# Mutating a minibinder against SKP1-like protein 14

The target is SKP1-like protein 14 from *Arabidopsis thaliana*.

Target sequence: MSSNKIVLSSSDGESFEVEEAVARKLKIVEHMIEDDCVVTEVPLQNVTGKILSIVVEYCKKHVVDEESDEFKTWDEEFMKKFDQPTVFQLLLAANYLNIKGLLDLSAQTVADRIKDKTPEEIREIFNIENDFTPEEEAAVRKENAWAFE

Starting binder: MSEEEIRRELDREAEEIIAKYKALANSPEGRELGDKMIELLKQRKQSNEQRYILLLALRFLIEEIEKKKQ

Backbone model:
Amino acid sequence: MSSNKIVLSSSDGESFEVEEAVARKLKIVEHMIEDDCVVTEVPLQNVTGKILSIVVEYCKKHVVDEESDEFKTWDEEFMKKFDQPTVFQLLLAANYLNIKGLLDLSAQTVADRIKDKTPEEIREIFNIENDFTPEEEAAVRKENAWAFE
Amino acid sequence: MSEEEIRRELDREAEEIIAKYKALANSPEGRELGDKMIELLKQRKQSNEQRYILLLALRFLIEEIEKKKQ
């Protein structure tokens, strides 16, 4: 049935009508309701409509707090659809909205994508400049070798 | 918090993670992750968002190593 109980408004002006149960996955919304606030519309200043649509899709799937192999499989397939910049944006949105499941899923996705990568490959993924001099780079690598022996 | 305060907190977290790895450094996975941690977390021109995401991802990789040791 329709999700017309609470309207989530993105930073760029898109609106998403969702059932209260779905909106409660956003802890900011849940806290507003628990504080006896009348909640019909929630502006979300840090989340674009593109990202909010993805967040809503996740929350609709996870409206029931269950652990199952089917949910884990769905989560993995869900995250595969997104390029790395989108995964970063989902992680940041989940943090701002306090959606623990999505934060953990997004962080785990980033971890999985980098665990087999070199530091230079990771710098490219994160768009981080290597600002070491050759001497600094050598010193850092020497320090790491000592730390593990 | 201001951007400067956020950076200081992230830098403190980075130092704590590096210290934790020195305490866990008896495995090949720990040593390899240490290369990533030290090189990446010591870069100076990271944004706070880049550093935060990196720290969260590295914590998950730490947890994987800790589970294997237990």
């Amino acid at each position: 049935m329709s999700s017309n109980k609470i309207v989530l408004s993105s930073s760029d002006g898109e609106s998403f009508e969702v059932e209260e149960a779905v909106a409660r996955k956003l802890k900011i919304v849940e806290h507003m309701i628990e504080d006896d606030c009348v909640v019909t519309e929630v502006p979300l200043q840090n989340v674009t409509g593109k990202i909010l649509s993805i967040v809503v899709e996740y929350c609709k799937k996870h409206v029931v707090d269950e652990e199952s192999d089917e949910f884990k499989t769905w989560d993995e397939e869900f995250m595969k659809k997104f390029d790395q910049p989108t995964v970063f944006q989902l992680l940041l949105a989940a943090n701002y909205l306090n959606i623990k499941g999505l934060l953990d899923l997004s962080a785990q996705t980033v971890a999985d994508r980098i665990k087999d990568k070199t530091p230079e490959e990771i710098r490219e993924i994160f768009n981080i400049e290597n600002d070491f001099t050759p001497e600094e780079e050598a010193a850092v690598r020497k320090e790491n070798a000592w730390a593990f022996e | 918090m201001s951007e400067e305060e956020i950076r200081r907190e992230l830098d403190r977290e980075a130092e704590e993670i590096i210290a934790k790895y020195k305490a866990l450094a008896n495995s090949p996975e720990g040593r390899e992750l240490g290369d990533k941690m030290i090189e990446l977390l010591k870069q100076r021109k990271q944004s706070n968002e880049q550093r935060y995401i990196l720290l969260l991802a590295l914590r998950f990789l730490i947890e994987e190593i800790e589970k294997k040791k237990q």

The structures and binding effects described here, however plausible, are computed predictions rather than measurements.

## E39V and K45Y

Binder Glu39 and Lys45 form salt bridges with target Arg123 and Glu129, respectively. Is the E39V/K45Y variant predicted to bind more strongly?

No, it appears to bind far more weakly, and the starting binder remains the working design. No reliable complex emerges, so the loss of charge pairing is only a possible cause.

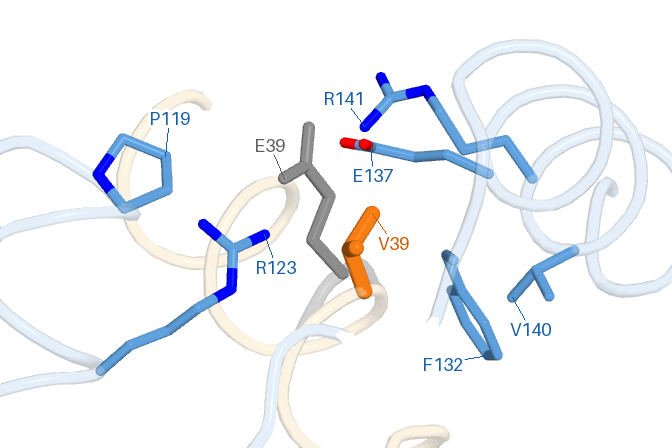
E39V near target Pro119, Arg123 and Phe132, with the old side chain gray, the new one orange and target residues blue. Each close-up shows one of several predicted models, with close polar atoms joined by dashes; the description keeps to bonds found in a majority of the models.

## A25I, R44N and Q50L

Binder Ala25 makes no lasting contact, Arg44 pairs with target Glu136, and binder Gln50 hydrogen-bonds to the target backbone at Phe126 and Asn127. What does A25I/R44N/Q50L do to affinity?

It sharply lowers predicted affinity and leaves the binder's placement uncertain. Asparagine lacks arginine's charge and leucine's side chain cannot hydrogen-bond; either could matter.

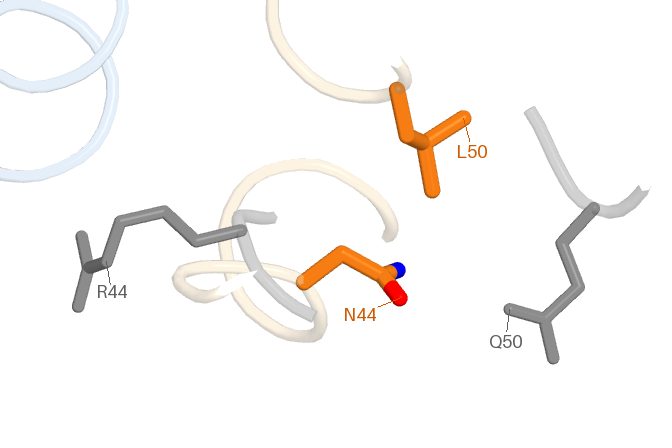
R44N and Q50L, with the old binder overlaid on the new pose and no target residue near enough to draw.

## A25M and F60R

Binder Phe60, unlike the uninvolved Ala25, rests on target Asp104, Ala107 and Gln108. Could A25M/F60R weaken the interaction?

Yes, it is predicted to weaken it greatly. No dependable arrangement is found, but arginine may be a poor substitute for a ring lying against a helix.

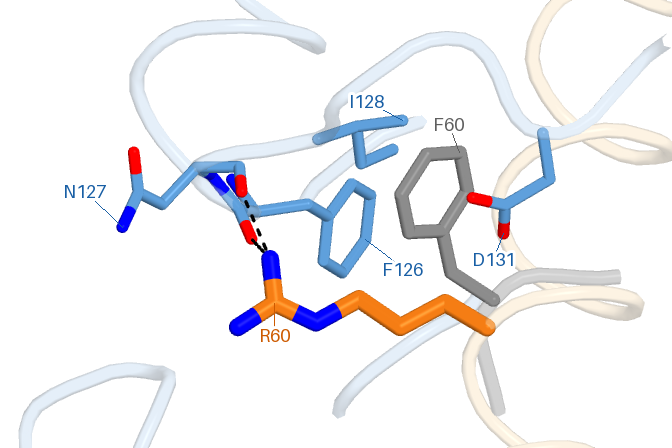
F60R with target Phe126, Asn127, Ile128 and Asp131, the old binder overlaid on the new pose.

## I38N and L56F

Binder Ile38 touches target Asn144, and binder Leu56 touches target Leu91. Is the I38N/L56F variant predicted to bind more strongly?

No, it appears to bind much more weakly. The new contacts are uncertain, though lost nonpolar packing or crowding by the ring could be responsible.

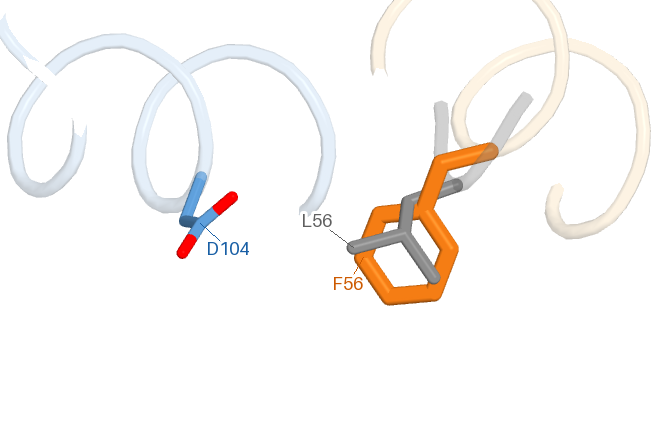
L56F with target Asp104, the old binder overlaid on the new pose.

## A25L, K36Y and R44H

Binder Ala25 has no regular partner, while Lys36 and Arg44 hydrogen-bond to the target backbone at Lys115 and Asp131, respectively. What does A25L/K36Y/R44H do to affinity?

Predicted affinity falls steeply. The binder cannot be placed reliably, perhaps because the rings cannot reproduce the contacts of long, positive side chains.

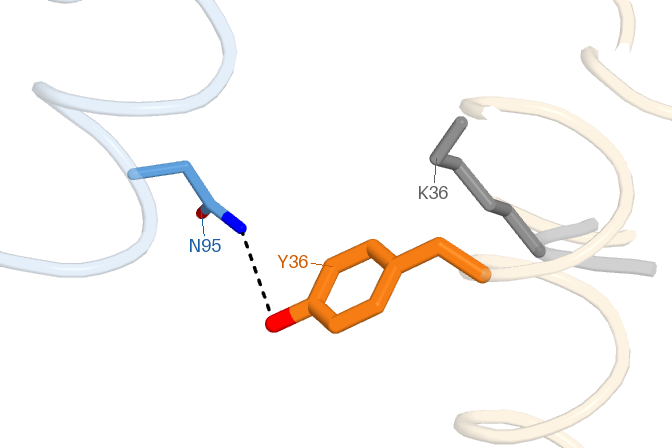
K36Y with target Asn95, the old binder overlaid on the new pose.

## A25M, Q43S and L54F

Binder Gln43 hydrogen-bonds to target Arg123 and Asp131, binder Leu54 meets target Phe126, and binder Ala25 is unengaged. Could A25M/Q43S/L54F weaken the interaction?

Yes, a large loss is expected, so the starting binder is still the working design. No trustworthy geometry shows why; serine may be too short, or phenylalanine too bulky.

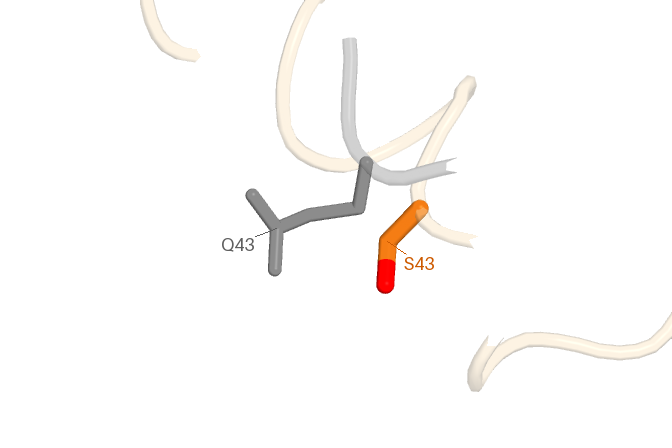
Q43S, with the old binder overlaid on the new pose and no target residue near enough to draw.

## Y52L, A57L and F60Y

In the binder's third helix, Tyr52 touches target Leu91, Leu92 and Asn95. Binder Ala57 meets target Val110 and Ala111, and binder Phe60 covers target Asp104, Ala107 and Gln108. Is the Y52L/A57L/F60Y variant predicted to bind more strongly?

Yes, it appears to bind far more strongly and becomes the working design. Binder Leu52 retains target Leu92, binder Leu57 reaches target Ala107, Val110 and Phe126, and binder Tyr60 stays on target Ala107 and Gln108. Binder Leu33 and Met37 also gain contacts. A better hydrophobic fit seems likely, though no single mutation can be credited.

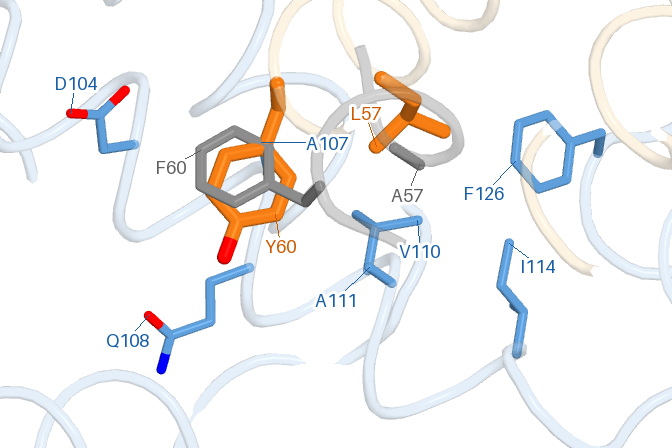
A57L and F60Y near target Ala107, Gln108, Val110 and Phe126.

## Q43Y and Y60S

Binder Gln43 hydrogen-bonds to the backbone of target Asp131, and binder Tyr60 lies against target Ala107 and Gln108. What does Q43Y/Y60S do to affinity?

It lowers predicted affinity and is dropped. Binder Tyr43 lies along the target loop without that hydrogen bond, while binder Ser60 only grazes target Ala107. Either loss could explain the decline.

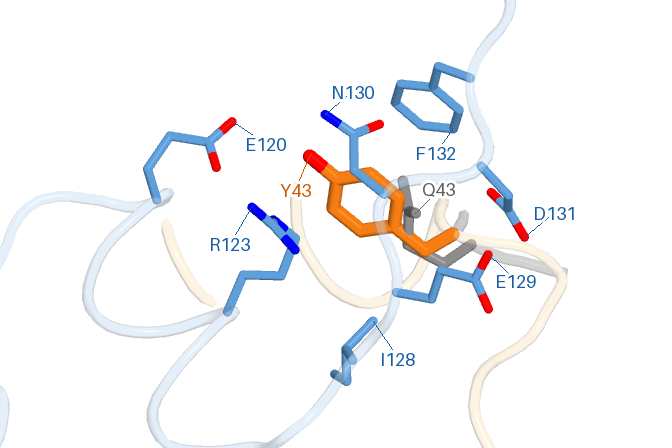
Q43Y near target Arg123, Ile128, Asn130, Asp131 and Phe132.

## M37I, L57A and K69Q

Binder Met37 touches target Ile114 and Ile122, binder Leu57 touches target Ala107, Val110 and Phe126, and binder Lys69 has no stable partner. Could M37I/L57A/K69Q weaken the interaction?

Unlikely; predicted binding stays similar, and the working design stands. None of the new side chains holds a contact, although binder Lys36 and Tyr60 gain some. Leu57 may therefore be dispensable for the earlier gain.

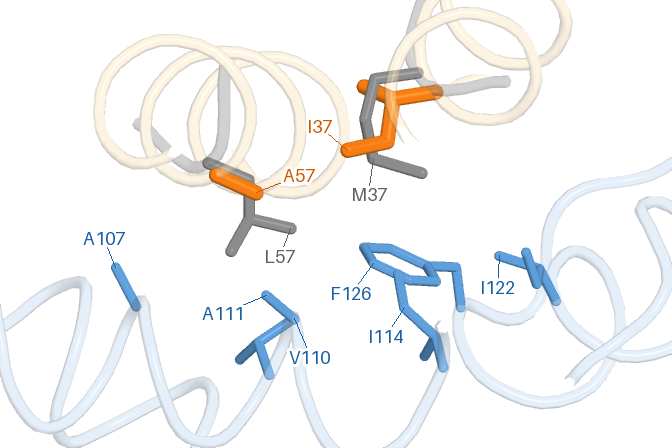
L57A and M37I near target Val110, Ile114, Ile122 and Phe126.

## E32K and L33E

In the binder's second helix, Glu32 makes no lasting contact, while Leu33 rests on target Ala111, Ile114 and Lys115. Is the E32K/L33E variant predicted to bind more strongly?

Yes, it appears to, and both mutations join the working design. Binder Lys32 merely brushes target Asp116, and binder Glu33 puts a like charge near that same aspartate. These contacts do not explain the gain.

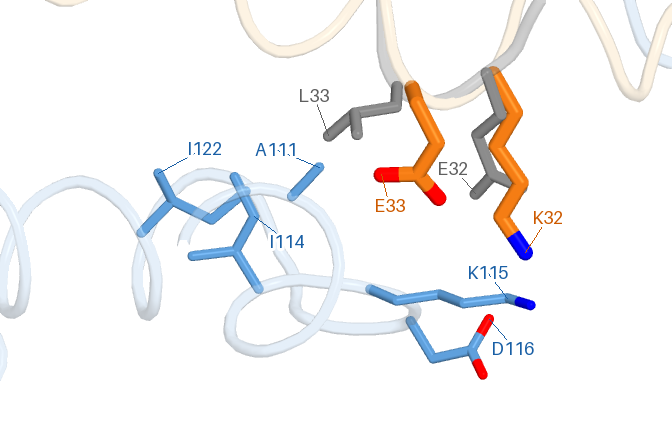
L33E and E32K near target Ile114, Lys115 and Asp116.

## K42M and Y60M

Binder Lys42 touches target Phe132 and forms a salt bridge with target Glu143; binder Tyr60 covers target Ala107 and Gln108. What does K42M/Y60M do to affinity?

Nothing meaningful; predicted affinity holds steady, and neither mutation is kept. The salt bridge disappears, but both methionines preserve the packing, which may be what matters at these positions.

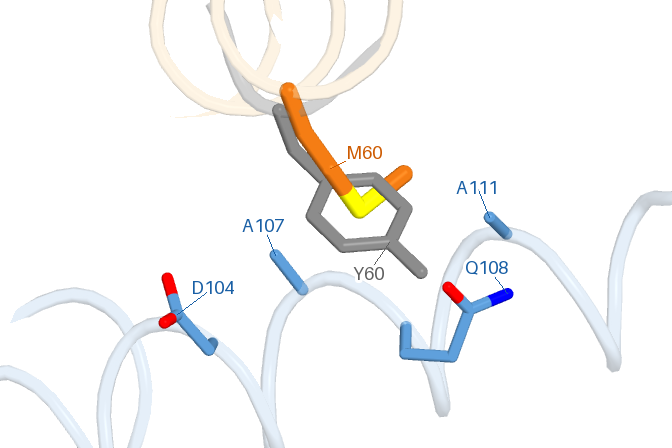
Y60M near target Asp104, Ala107, Gln108 and Ala111.

## M37I and E39L

Binder Met37 meets target Ile114 and Ile122. Binder Glu39 pairs with target Arg123 amid the target's Pro119, Phe132 and Val140. Could M37I/E39L weaken the interaction?

Unlikely; it is predicted to strengthen it slightly, and this becomes the working design. Binder Ile37 has no lasting contact, while Leu39 loses the salt bridge, keeps the nonpolar neighbors and adds target Phe148. Leucine plausibly suits this hydrophobic patch. The earlier valine may have been too short, or undermined by K45Y.

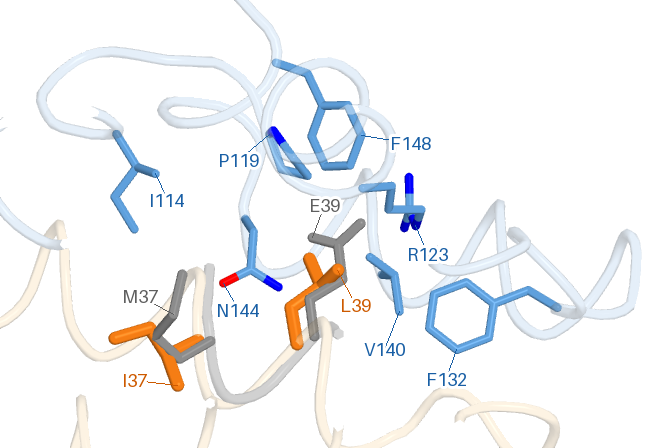
E39L and M37I near target Ile114, Pro119, Phe132, Val140 and Phe148.

## L57T, Y60Q and E63H

Binder Leu57 and Tyr60 together cover target Ala107, Gln108, Val110 and Phe126. Binder Glu63 pairs with target Lys100, close to target Asp104. Is the L57T/Y60Q/E63H variant predicted to bind more strongly?

No, it appears to bind more weakly and is set aside. Binder Thr57 touches target Val110 and Ala111, binder Gln60 adds a hydrogen bond to target Gln108, and binder His63 disengages. The lost salt bridge or added polarity may outweigh the new bond.

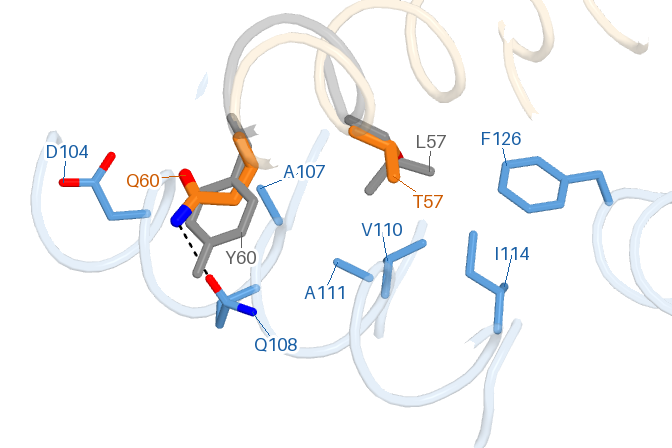
L57T and Y60Q near target Ala107, Gln108, Val110 and Phe126.

## Q46I and K69Q

Gln46, in the binder's loop, leans on target Ile128, while binder Lys69 is unengaged. What does Q46I/K69Q do to affinity?

Predicted affinity hardly moves, so the working design is unchanged. Binder Ile46 keeps the same partner and Gln69 finds none, which probably explains the tolerance.

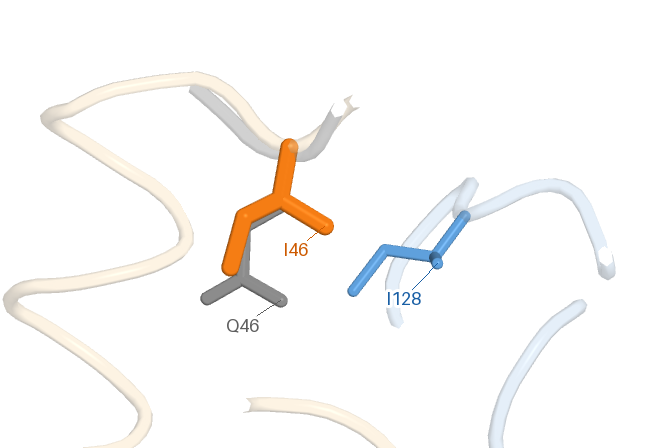
Q46I beside target Ile128.

## N26S and E64K

Neither Asn26, in a binder loop, nor Glu64, in its third helix, consistently touches the target. Could N26S/E64K weaken the interaction?

Unlikely; binding is expected to stay similar, and the pair is not kept. Binder Ser26 remains unengaged, and Lys64 hydrogen-bonds to target Gln108, perhaps gaining little over a bond to water.

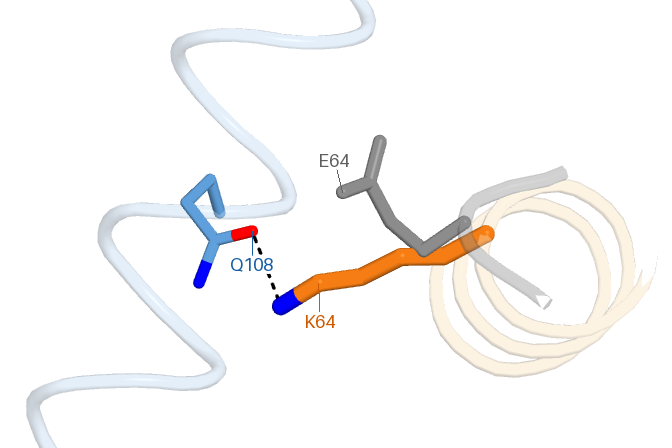
E64K beside target Gln108.

## The resulting binder and the target's preferences

The best design overall carries E32K, L33E, M37I, E39L, Y52L, A57L and F60Y. It is predicted to bind far more strongly than the starting binder, through a confidently modelled interface.

Final binder: MSEEEIRRELDREAEEIIAKYKALANSPEGRKEGDKIILLLKQRKQSNEQRLILLLLLRYLIEEIEKKKQ

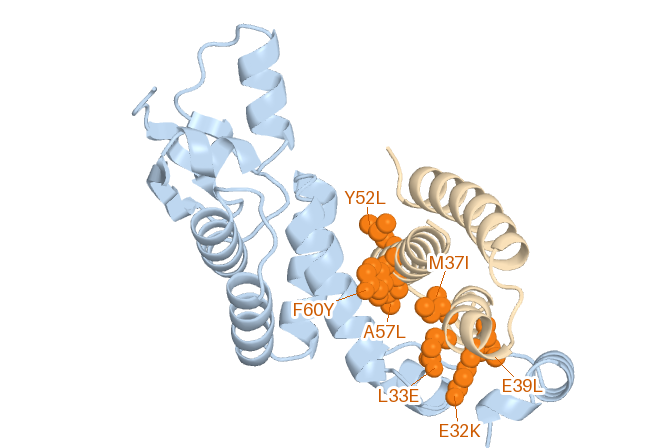
The final complex, with the target pale blue, the binder pale orange and side chains that differ from the start as orange spheres.

The predictions favor a hydrophobic face on the binder's third helix. Leu52, Ile53, Leu54, Leu56 and Leu57 cover the target around its Leu91, Leu92, Val110 and Phe126, although alanine seems tolerated at binder position 57. Position 60 appears to suit a large, uncharged side chain such as tyrosine or methionine. On the binder's second helix, the predictions favor keeping Lys36 and lean toward leucine at 39, facing target Phe132 and Phe148.

They also favor keeping binder Gln43, Arg44, Lys45 and Gln50, which supply hydrogen bonds and salt bridges along the target from Arg123 to Glu136. Replacing these residues accompanies weaker predicted binding, as does placing arginine, serine or glutamine at binder position 60, threonine at 57, asparagine at 38, or phenylalanine at 54 or 56. All look best avoided, though each is tried only alongside other mutations.